Editing a nanobody against an ASCH domain protein

The target was an ASCH domain-containing protein from Caldilineaceae, possibly a single domain of it, and the binder was a 125-residue nanobody.

Target sequence: MRIVNRRTVIAKHGHADEAVKLLKGGEIVSRVYRSHYGTFDAVALEVEFESVEAMERGWAEWGATAEAEQFMKRWVEITEPGGTNEVWILE

Starting nanobody: QVQLVESGGGSVQAGGSLRLSCAASGSTFSIYAMGWFRQAPGKEREGVAALRIDEGSTYYADSVKGRFTVSLDNAKNTVYLQMNSLKPEDTALYYCAAETKPRMFLLRASYYDYWGQGTQVTVSA

Co-folded model of the target and the binder:
């Protein structure tokens, strides 16, 4: 069952450009979105997986990398806490 | 399933260029991504460049960004690697790989099920 995992956060004021750049700069195959109309400074990442199990393994594998450690150091500085973590079924 | 045939390897002086080709055959309709990997003597196989077939998105190792370009000829199911400004450290056996499933990472060899035989690239100082 193919899925899309969409993760949305609010960038801190003035940091949406950098948030987009960080999301696009890694090894993760994804689509990156930025709010044009709607919630100010919202930035989203979509990643496709062949299953929920593959999604869980993929994020665990990423979380163990040096790239993820470096990403998180800057990410927490430029984004608001919270956001949403969604799973959608690809029909 | 999917078969891959590389070509275009050879010897070149530093600063030179080569273009590698990888022709895919078999169940090519199902290919999600194709990538180039390389292995130098005594080193682990590493990702070089990859392309997501349906979107055309490309991914590059930091060591080759700005010098290498991966591209697709859909009509021929062939992926190319244009290698410019070659350095002696680019010397390796270059492999084409393909995958039919969505993968979170395209530059990791463990995510690819189909592999070519490899083509040697040698860059002289």
């Amino acid at each position: 069952m193919r899925i899309v995992n969409r993760r949305t956060v609010i960038a801190k004021h003035g940091h949406a450009d950098e948030a987009v750049k960080l999301l696009k700069g890694g090894e993760i195959v994804s689509r990156v979105y930025r709010s044009h109309y709607g919630t100010f400074d919202a930035v989203a990442l979509e990643v496709e997986f062949e299953s929920v199990e593959a999604m869980e393994r993929g994020w665990a594998e990423w979380g163990a990398t040096a790239e993820a450690e470096q990403f998180m150091k800057r990410w927490v500085e430029i984004t608001e806490p919270g956001g949403t973590n969604e799973v959608w079924i690809l029909e | 399933q999917v078969q891959l045939v590389e070509s275009g390897g050879g010897s070149v002086q530093a600063g030179g260029s080569l273009r590698l080709s990888c022709a895919a055959s078999g169940s090519t309709f199902s290919i999600y991504a194709m990538g180039w990997f390389r292995q130098a003597p005594g080193k682990e196989r590493e990702g070089v460049a990859a392309l997501r077939i349906d979107e055309g998105s490309t991914y590059y190792a930091d060591s080759v960004k700005g010098r290498f370009t991966v591209s697709l000829d859909n009509a021929k199911n062939t992926v190319y690697l244009q290698m410019n400004s070659l350095k002696p450290e680019d010397t390796a056996l270059y492999y084409c790989a393909a995958e039919t499933k969505p993968r979170m990472f395209l530059l990791r060899a463990s995510y690819y099920d189909y592999w070519g035989q490899g083509t040697q690239v040698t860059v002289s100082a």

The site combined a loop around the target's Glu27, Ile28 and Val29, strand residues Arg31, Glu48 and Phe49, the neighboring Glu50, and a helix running through Gly58 to Trp62. It offered hydrophobic side chains among many acidic ones, and the nanobody engaged it mainly with CDR3, helped by CDR2. Numbering is sequential along each chain, not an antibody scheme.

All structures and binding outcomes here were computed, with no measured affinities behind them. Each trial edited the baseline, meaning the best design up to that point.

1. The binder bearing Glu99 to Asp was predicted to stick to the target about as well as the baseline. Neither side chain at this CDR3 position made steady contact, which probably explains why shortening it mattered little. The binder's Arg52 traded its salt bridge with the target's Glu48 for packing on Val29. Glu99 stayed.

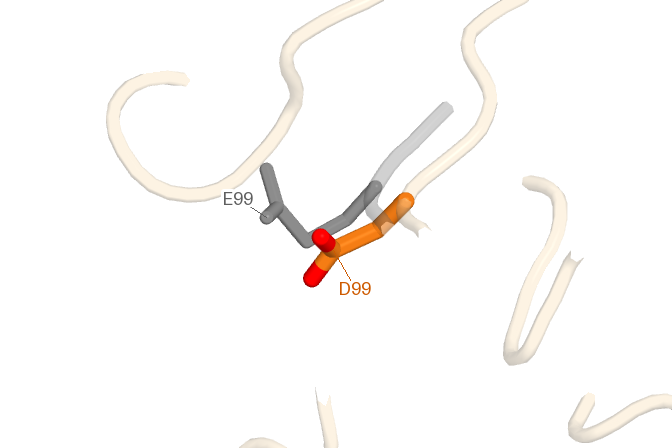
Glu99 to Asp, with no target residue near enough to draw; close-ups show the old side chain in gray, the new in orange and target residues in blue. Dashes in these pictures mark polar contacts in a single prediction; the text goes by what most predictions agree on, which may be fewer bonds.

2. Tyr32 to Val, in CDR1, yielded a looser predicted binder. The tyrosine had only grazed the target's Val29 and Glu48, yet the valine variant had no reliable pose. Such light contact hardly explains the loss, though the larger side chain may have supported the neighboring loops. Tyr32 was retained.

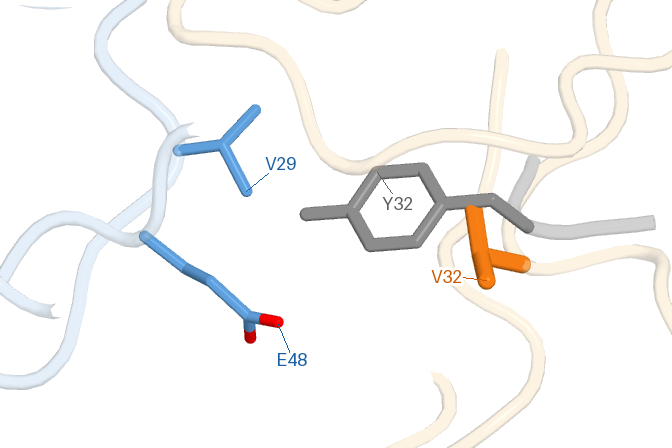
Tyr32 to Val, with the target's Val29 and Glu48.

3. The model suggested that Arg108 to Asn left affinity lower than before. This CDR3 arginine had formed salt bridges with the target's Glu27 and Glu61, and the variant could not be placed with confidence. A short, neutral amide presumably lacked the reach and charge to serve those acids, and the edit was dropped.

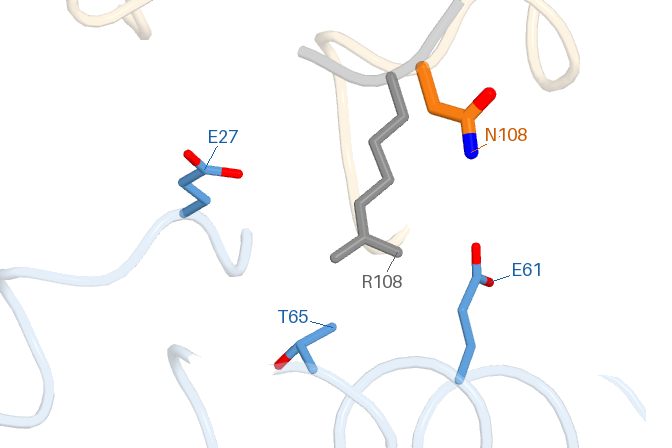
Arg108 to Asn, with the target's Glu27, Glu61 and Thr65.

4. The binder bearing Glu55 to Tyr, Phe105 to Arg and Leu106 to Trp was predicted to stick better than the baseline. In CDR2, position 55 exchanged a salt bridge with the target's Arg31 for packing on Ser30 and Arg31. In CDR3, Phe105 had rested on the target's Glu27, Ile28 and Trp62, whereas Arg105 formed a salt bridge with Glu27. Trp106 kept the leucine's contact with Val29, packed on Glu27, made a backbone-to-backbone hydrogen bond with it, and hydrogen-bonded to the Ile28 backbone.

Elsewhere, the binder's Tyr32 gained a hydrogen bond to the target's Arg2, while Arg103 and Arg108 lost their salt bridges to Glu50 and Glu61, respectively. A closer fit along the target's loop may have outweighed those losses, but no single edit could be credited. All three entered the baseline.

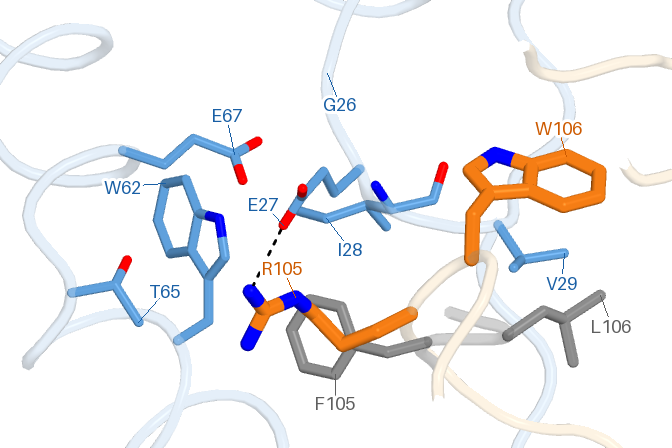
Phe105 to Arg and Leu106 to Trp, with target residues including Glu27, Ile28, Val29 and Trp62.

5. Arg52 to Tyr, Arg105 to Trp and Trp106 to Tyr, applied together, yielded a looser predicted binder. In CDR2, Tyr52 still touched the target's Val29 but gave up the salt bridge with Glu48. Trp105 lay against Glu27 and Trp62 in place of the Glu27 salt bridge. Tyr106 kept the backbone pairing with Glu27 but lost the hydrogen bond to Ile28. Removing positive charge from an acidic site was a plausible cause, though the edits were not separated. None was kept.

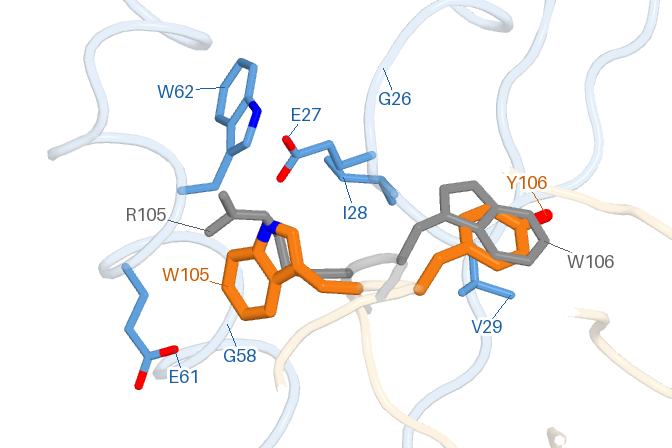
Arg105 to Trp and Trp106 to Tyr, with target residues including Glu27, Ile28, Val29 and Trp62.

6. The model suggested that Pro102 to Phe left affinity far lower than before. The CDR3 proline had nestled against the target's Glu48, Phe49 and Glo50-side loop, and no dependable pose emerged without it. Phenylalanine probably crowded this spot and also removed proline's constraint on the backbone. Pro102 remained.

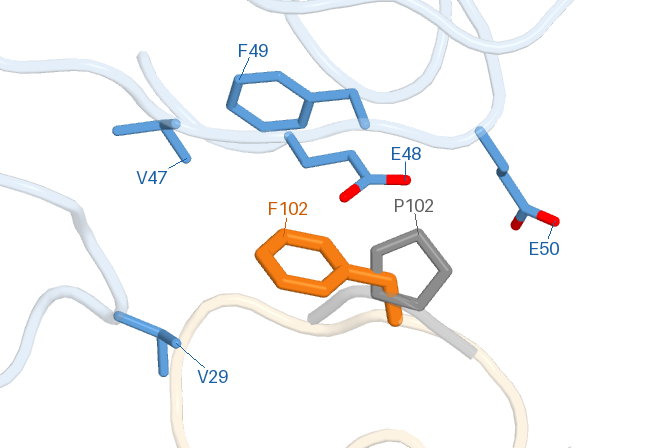
Pro102 to Phe, laid onto the earlier design's pose, with target residues including Glu48, Phe49 and Glu50.

7. The binder bearing Tyr55 to Asp was expected to stick about as well as the baseline. Packing on the target's Ser30 and Arg31 dwindled to a faint touch on Arg31. The binder's Asp54 picked up a salt bridge with Arg31, while Arg52 lost its bridge with Glu48 and hydrogen-bonded to the Ser30 backbone. Gains and losses seemed to cancel, and Tyr55 stayed.

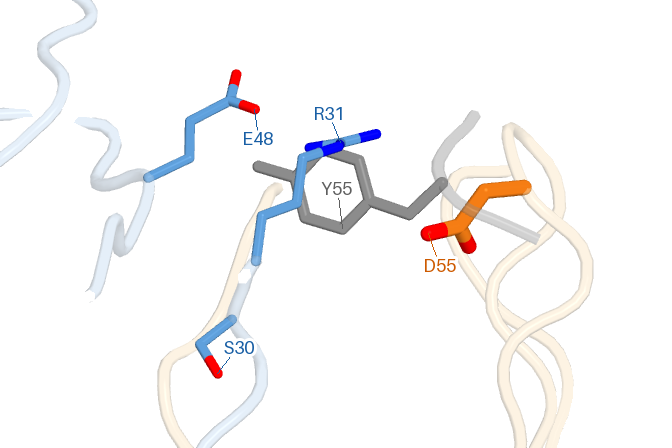
Tyr55 to Asp, with the target's Ser30, Arg31 and Glu48.

8. Tyr32 to Arg yielded a binder predicted to be roughly equivalent to the baseline. The arginine gained a salt bridge with the target's Glu48, but replaced a hydrogen bond to Arg2 with a close approach of like charges. Attraction and repulsion may have offset each other, so the baseline was unchanged.

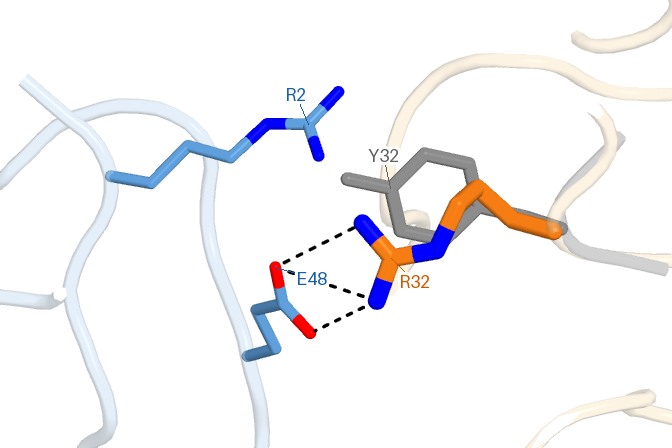
Tyr32 to Arg, with the target's Arg2 and Glu48.

9. The model suggested that Arg108 to Gln lowered affinity. The salt bridge with the target's Glu27 vanished, the glutamine found no steady partner, and the binder's Trp106 lost its hydrogen bond to Ile28. Together with the asparagine result, this suggested that a neutral amide could not replace the long, charged side chain. Arg108 was kept.

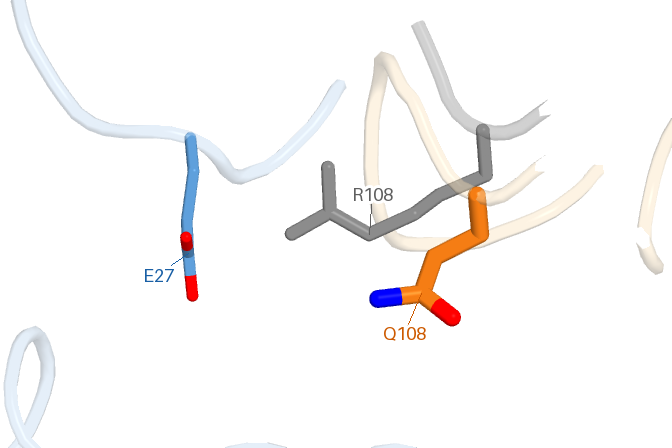
Arg108 to Gln, with the target's Glu27.

10. The binder bearing Tyr55 to Leu was predicted to stick better than the baseline. Leucine packed on the target's Ser30 and Arg31 just as tyrosine had, so the local contacts did not explain the gain. Further away, the binder's Lys101 gained a salt bridge with Glu50, and Trp106 lost its hydrogen bond to Ile28. Leucine may simply have fitted the nonpolar stem of Arg31 better. It was carried forward.

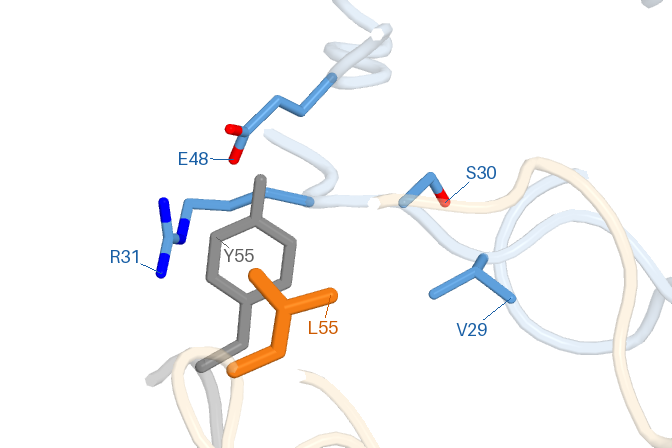
Tyr55 to Leu, with the target's Val29, Ser30, Arg31 and Glu48.

11. Pro102 to Phe, applied to this baseline, yielded a far looser predicted binder. As in trial 6, the proline's packing on the target's Glu48, Phe49 and Glu50 gave way to an uncertain pose. The repeat supported a need for a compact, rigid residue here, and the edit was discarded.

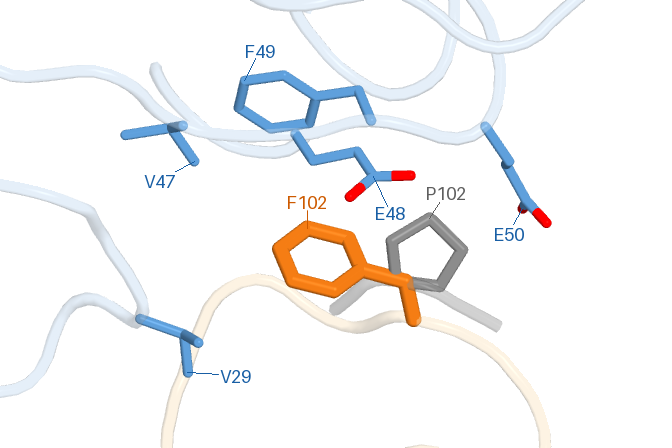
Pro102 to Phe, with target residues including Glu48, Phe49 and Glu50.

12. The model suggested that Asp54 to Gln, in CDR2, left affinity lower than before. The aspartate had sat near the target's like-charged Glu48, so neutralizing it might have seemed helpful. However, glutamine only brushed Glu48, the binder's Tyr32 lost a hydrogen bond to that residue, and Leu55 slipped off Ser30. Asp54 may have helped shape the loop, and it stayed.

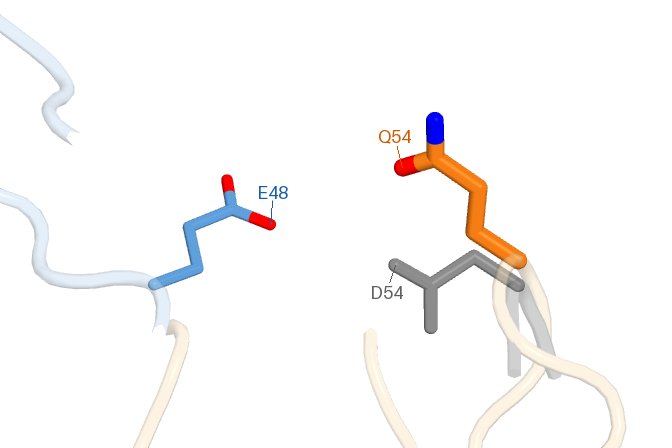
Asp54 to Gln, with the target's Glu48.

13. The binder bearing Met104 to Pro was predicted to stick far worse than the baseline. This CDR3 methionine had packed among the target's Ile28, Phe49, Gly58, Trp59 and Trp62, with its backbone hydrogen-bonded to that of Val29. Proline has neither that reach nor a backbone NH, which likely explained why no convincing pose was found. Met104 was retained.

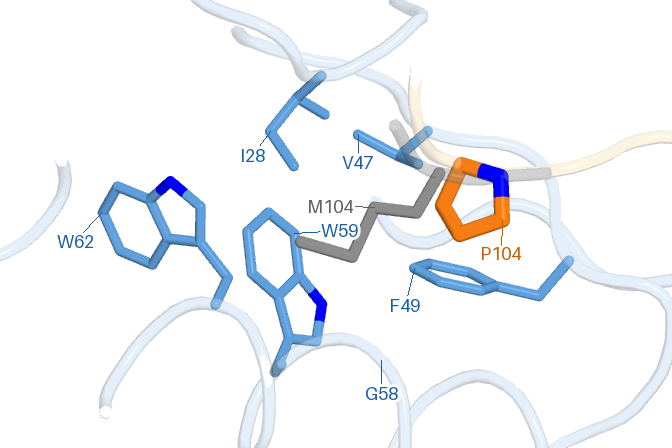
Met104 to Pro, with target residues including Ile28, Phe49, Trp59 and Trp62.

14. Arg105 to His yielded a looser predicted binder. Histidine hydrogen-bonded to the target's Glu27 and the Gly58 backbone, and lay against Glu27 and Trp62. But the salt bridge was gone, and the binder's Trp106 no longer packed on Val29. The new contacts, including some made by other binder residues, apparently did not compensate. Arg105 stayed.

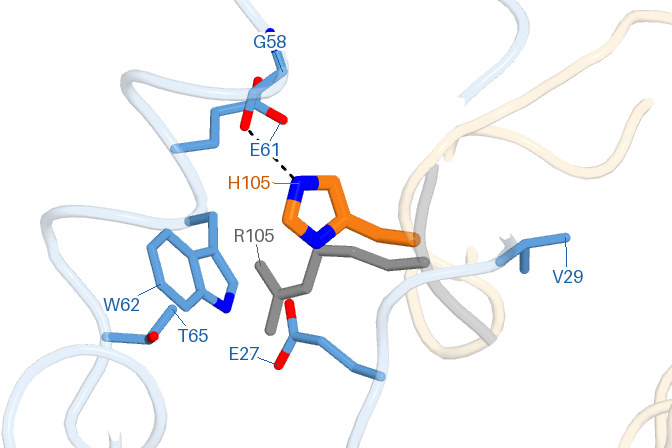
Arg105 to His, with target residues including Glu27, Gly58 and Trp62.

15. The model suggested that Leu55 to Ile reduced affinity. Isoleucine kept the contact with the target's Arg31 but lost Ser30. Since the two residues are isomers, shape was the likely issue, with branching next to the backbone fitting less well. Leu55 remained.

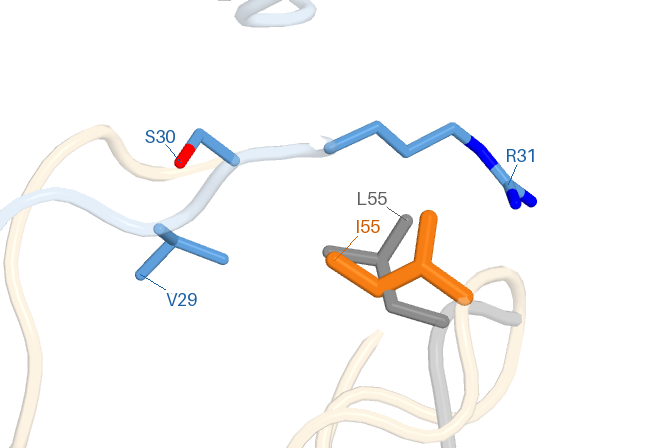
Leu55 to Ile, with the target's Val29, Ser30 and Arg31.

16. The binder bearing Lys101 to Asn was predicted to stick far worse than the baseline. The CDR3 lysine had both lain against the target's Glu50 and paired with its charge, and the variant had no trustworthy pose. Asparagine was probably too short and, being neutral, could not form the ion pair. The edit was dropped.

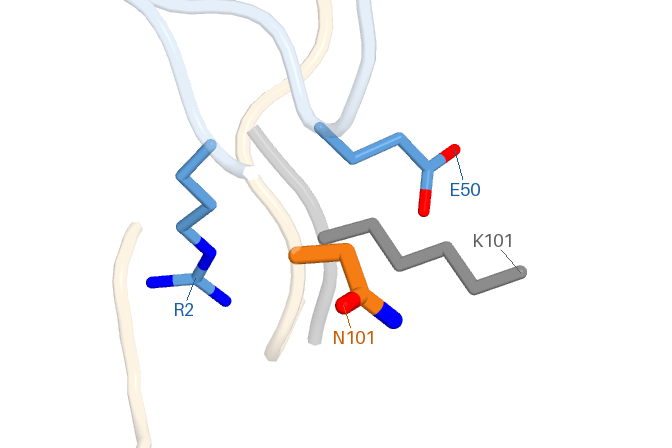
Lys101 to Asn, with the target's Arg2 and Glu50.

17. Arg103 to Ile, in CDR3, yielded a far tighter predicted binder. The arginine had by then only skimmed the target's Val29 and Glu50, whereas isoleucine packed on Val29. The binder's Pro102 gained contact with Arg2 and Arg108 regained its salt bridge with Glu61, although Lys101 lost its bridge with Glu50 and Leu55 left Ser30. Replacing an underused charge with a compact hydrophobe probably seated the loop better. This became the baseline.

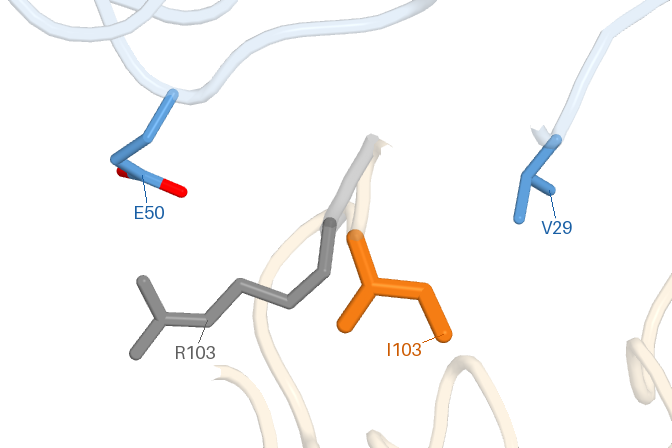
Arg103 to Ile, with the target's Val29 and Glu50.

18. The model suggested that Ile103 to Trp left affinity far lower than before. Isoleucine's packing on the target's Val29 gave way to a complex that could not be modelled with confidence. The rigid indole was probably too bulky, so hydrophobicity alone did not appear sufficient. Ile103 stayed.

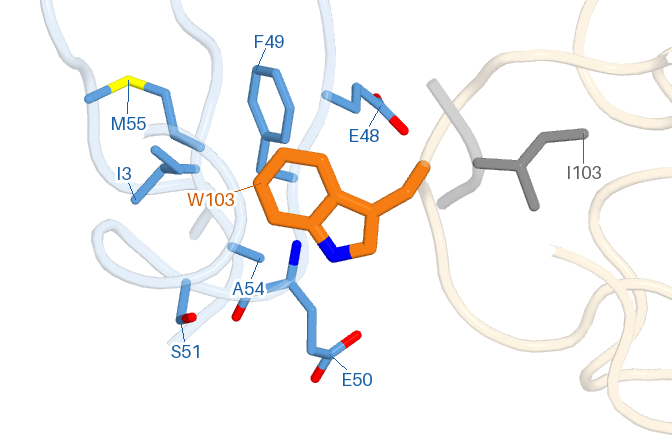
Ile103 to Trp, laid onto the earlier design's pose, with target residues including Glu48, Phe49 and Glu50.

The best design overall came from trial 17 and carried Glu55 to Leu, Arg103 to Ile, Phe105 to Arg and Leu106 to Trp. It was predicted to bind far better than the start, with a confidently modelled interface.

Final nanobody: QVQLVESGGGSVQAGGSLRLSCAASGSTFSIYAMGWFRQAPGKEREGVAALRIDLGSTYYADSVKGRFTVSLDNAKNTVYLQMNSLKPEDTALYYCAAETKPIMRWLRASYYDYWGQGTQVTVSA

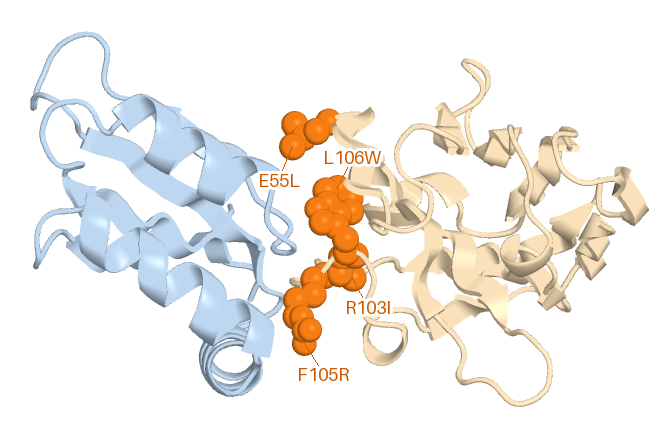
The final complex, with the target in pale blue, the binder in pale orange and side chains that differ from the start as orange spheres.

For this target, the predictions favored a closely fitted CDR3 core: compact Pro102 against the target's Glu48 and Phe49, a medium-sized hydrophobe at 103 on Val29, and long, flexible Met104 between loop and helix. Trp106 lay along the target's Glu27 and Val29, though its contribution was never isolated. Around that core they favored long, positive side chains facing the target's acids: Lys101 by Glu50, Arg105 at Glu27, Arg108 at Glu61 and, less certainly, Arg52 at Glu48. In CDR2, they preferred leucine at 55 against the target's Arg31, with Asp54 left in place.

The predictions argued against bulky aromatics at binder positions 102 and 103, proline at 104, neutral amides at 54, 101 and 108, histidine at 105, valine at 32 and isoleucine at 55. Positive charge appeared most useful where it had an acidic partner and no like charge beside it, while the spot next to the target's Val29 favored a snug nonpolar fit.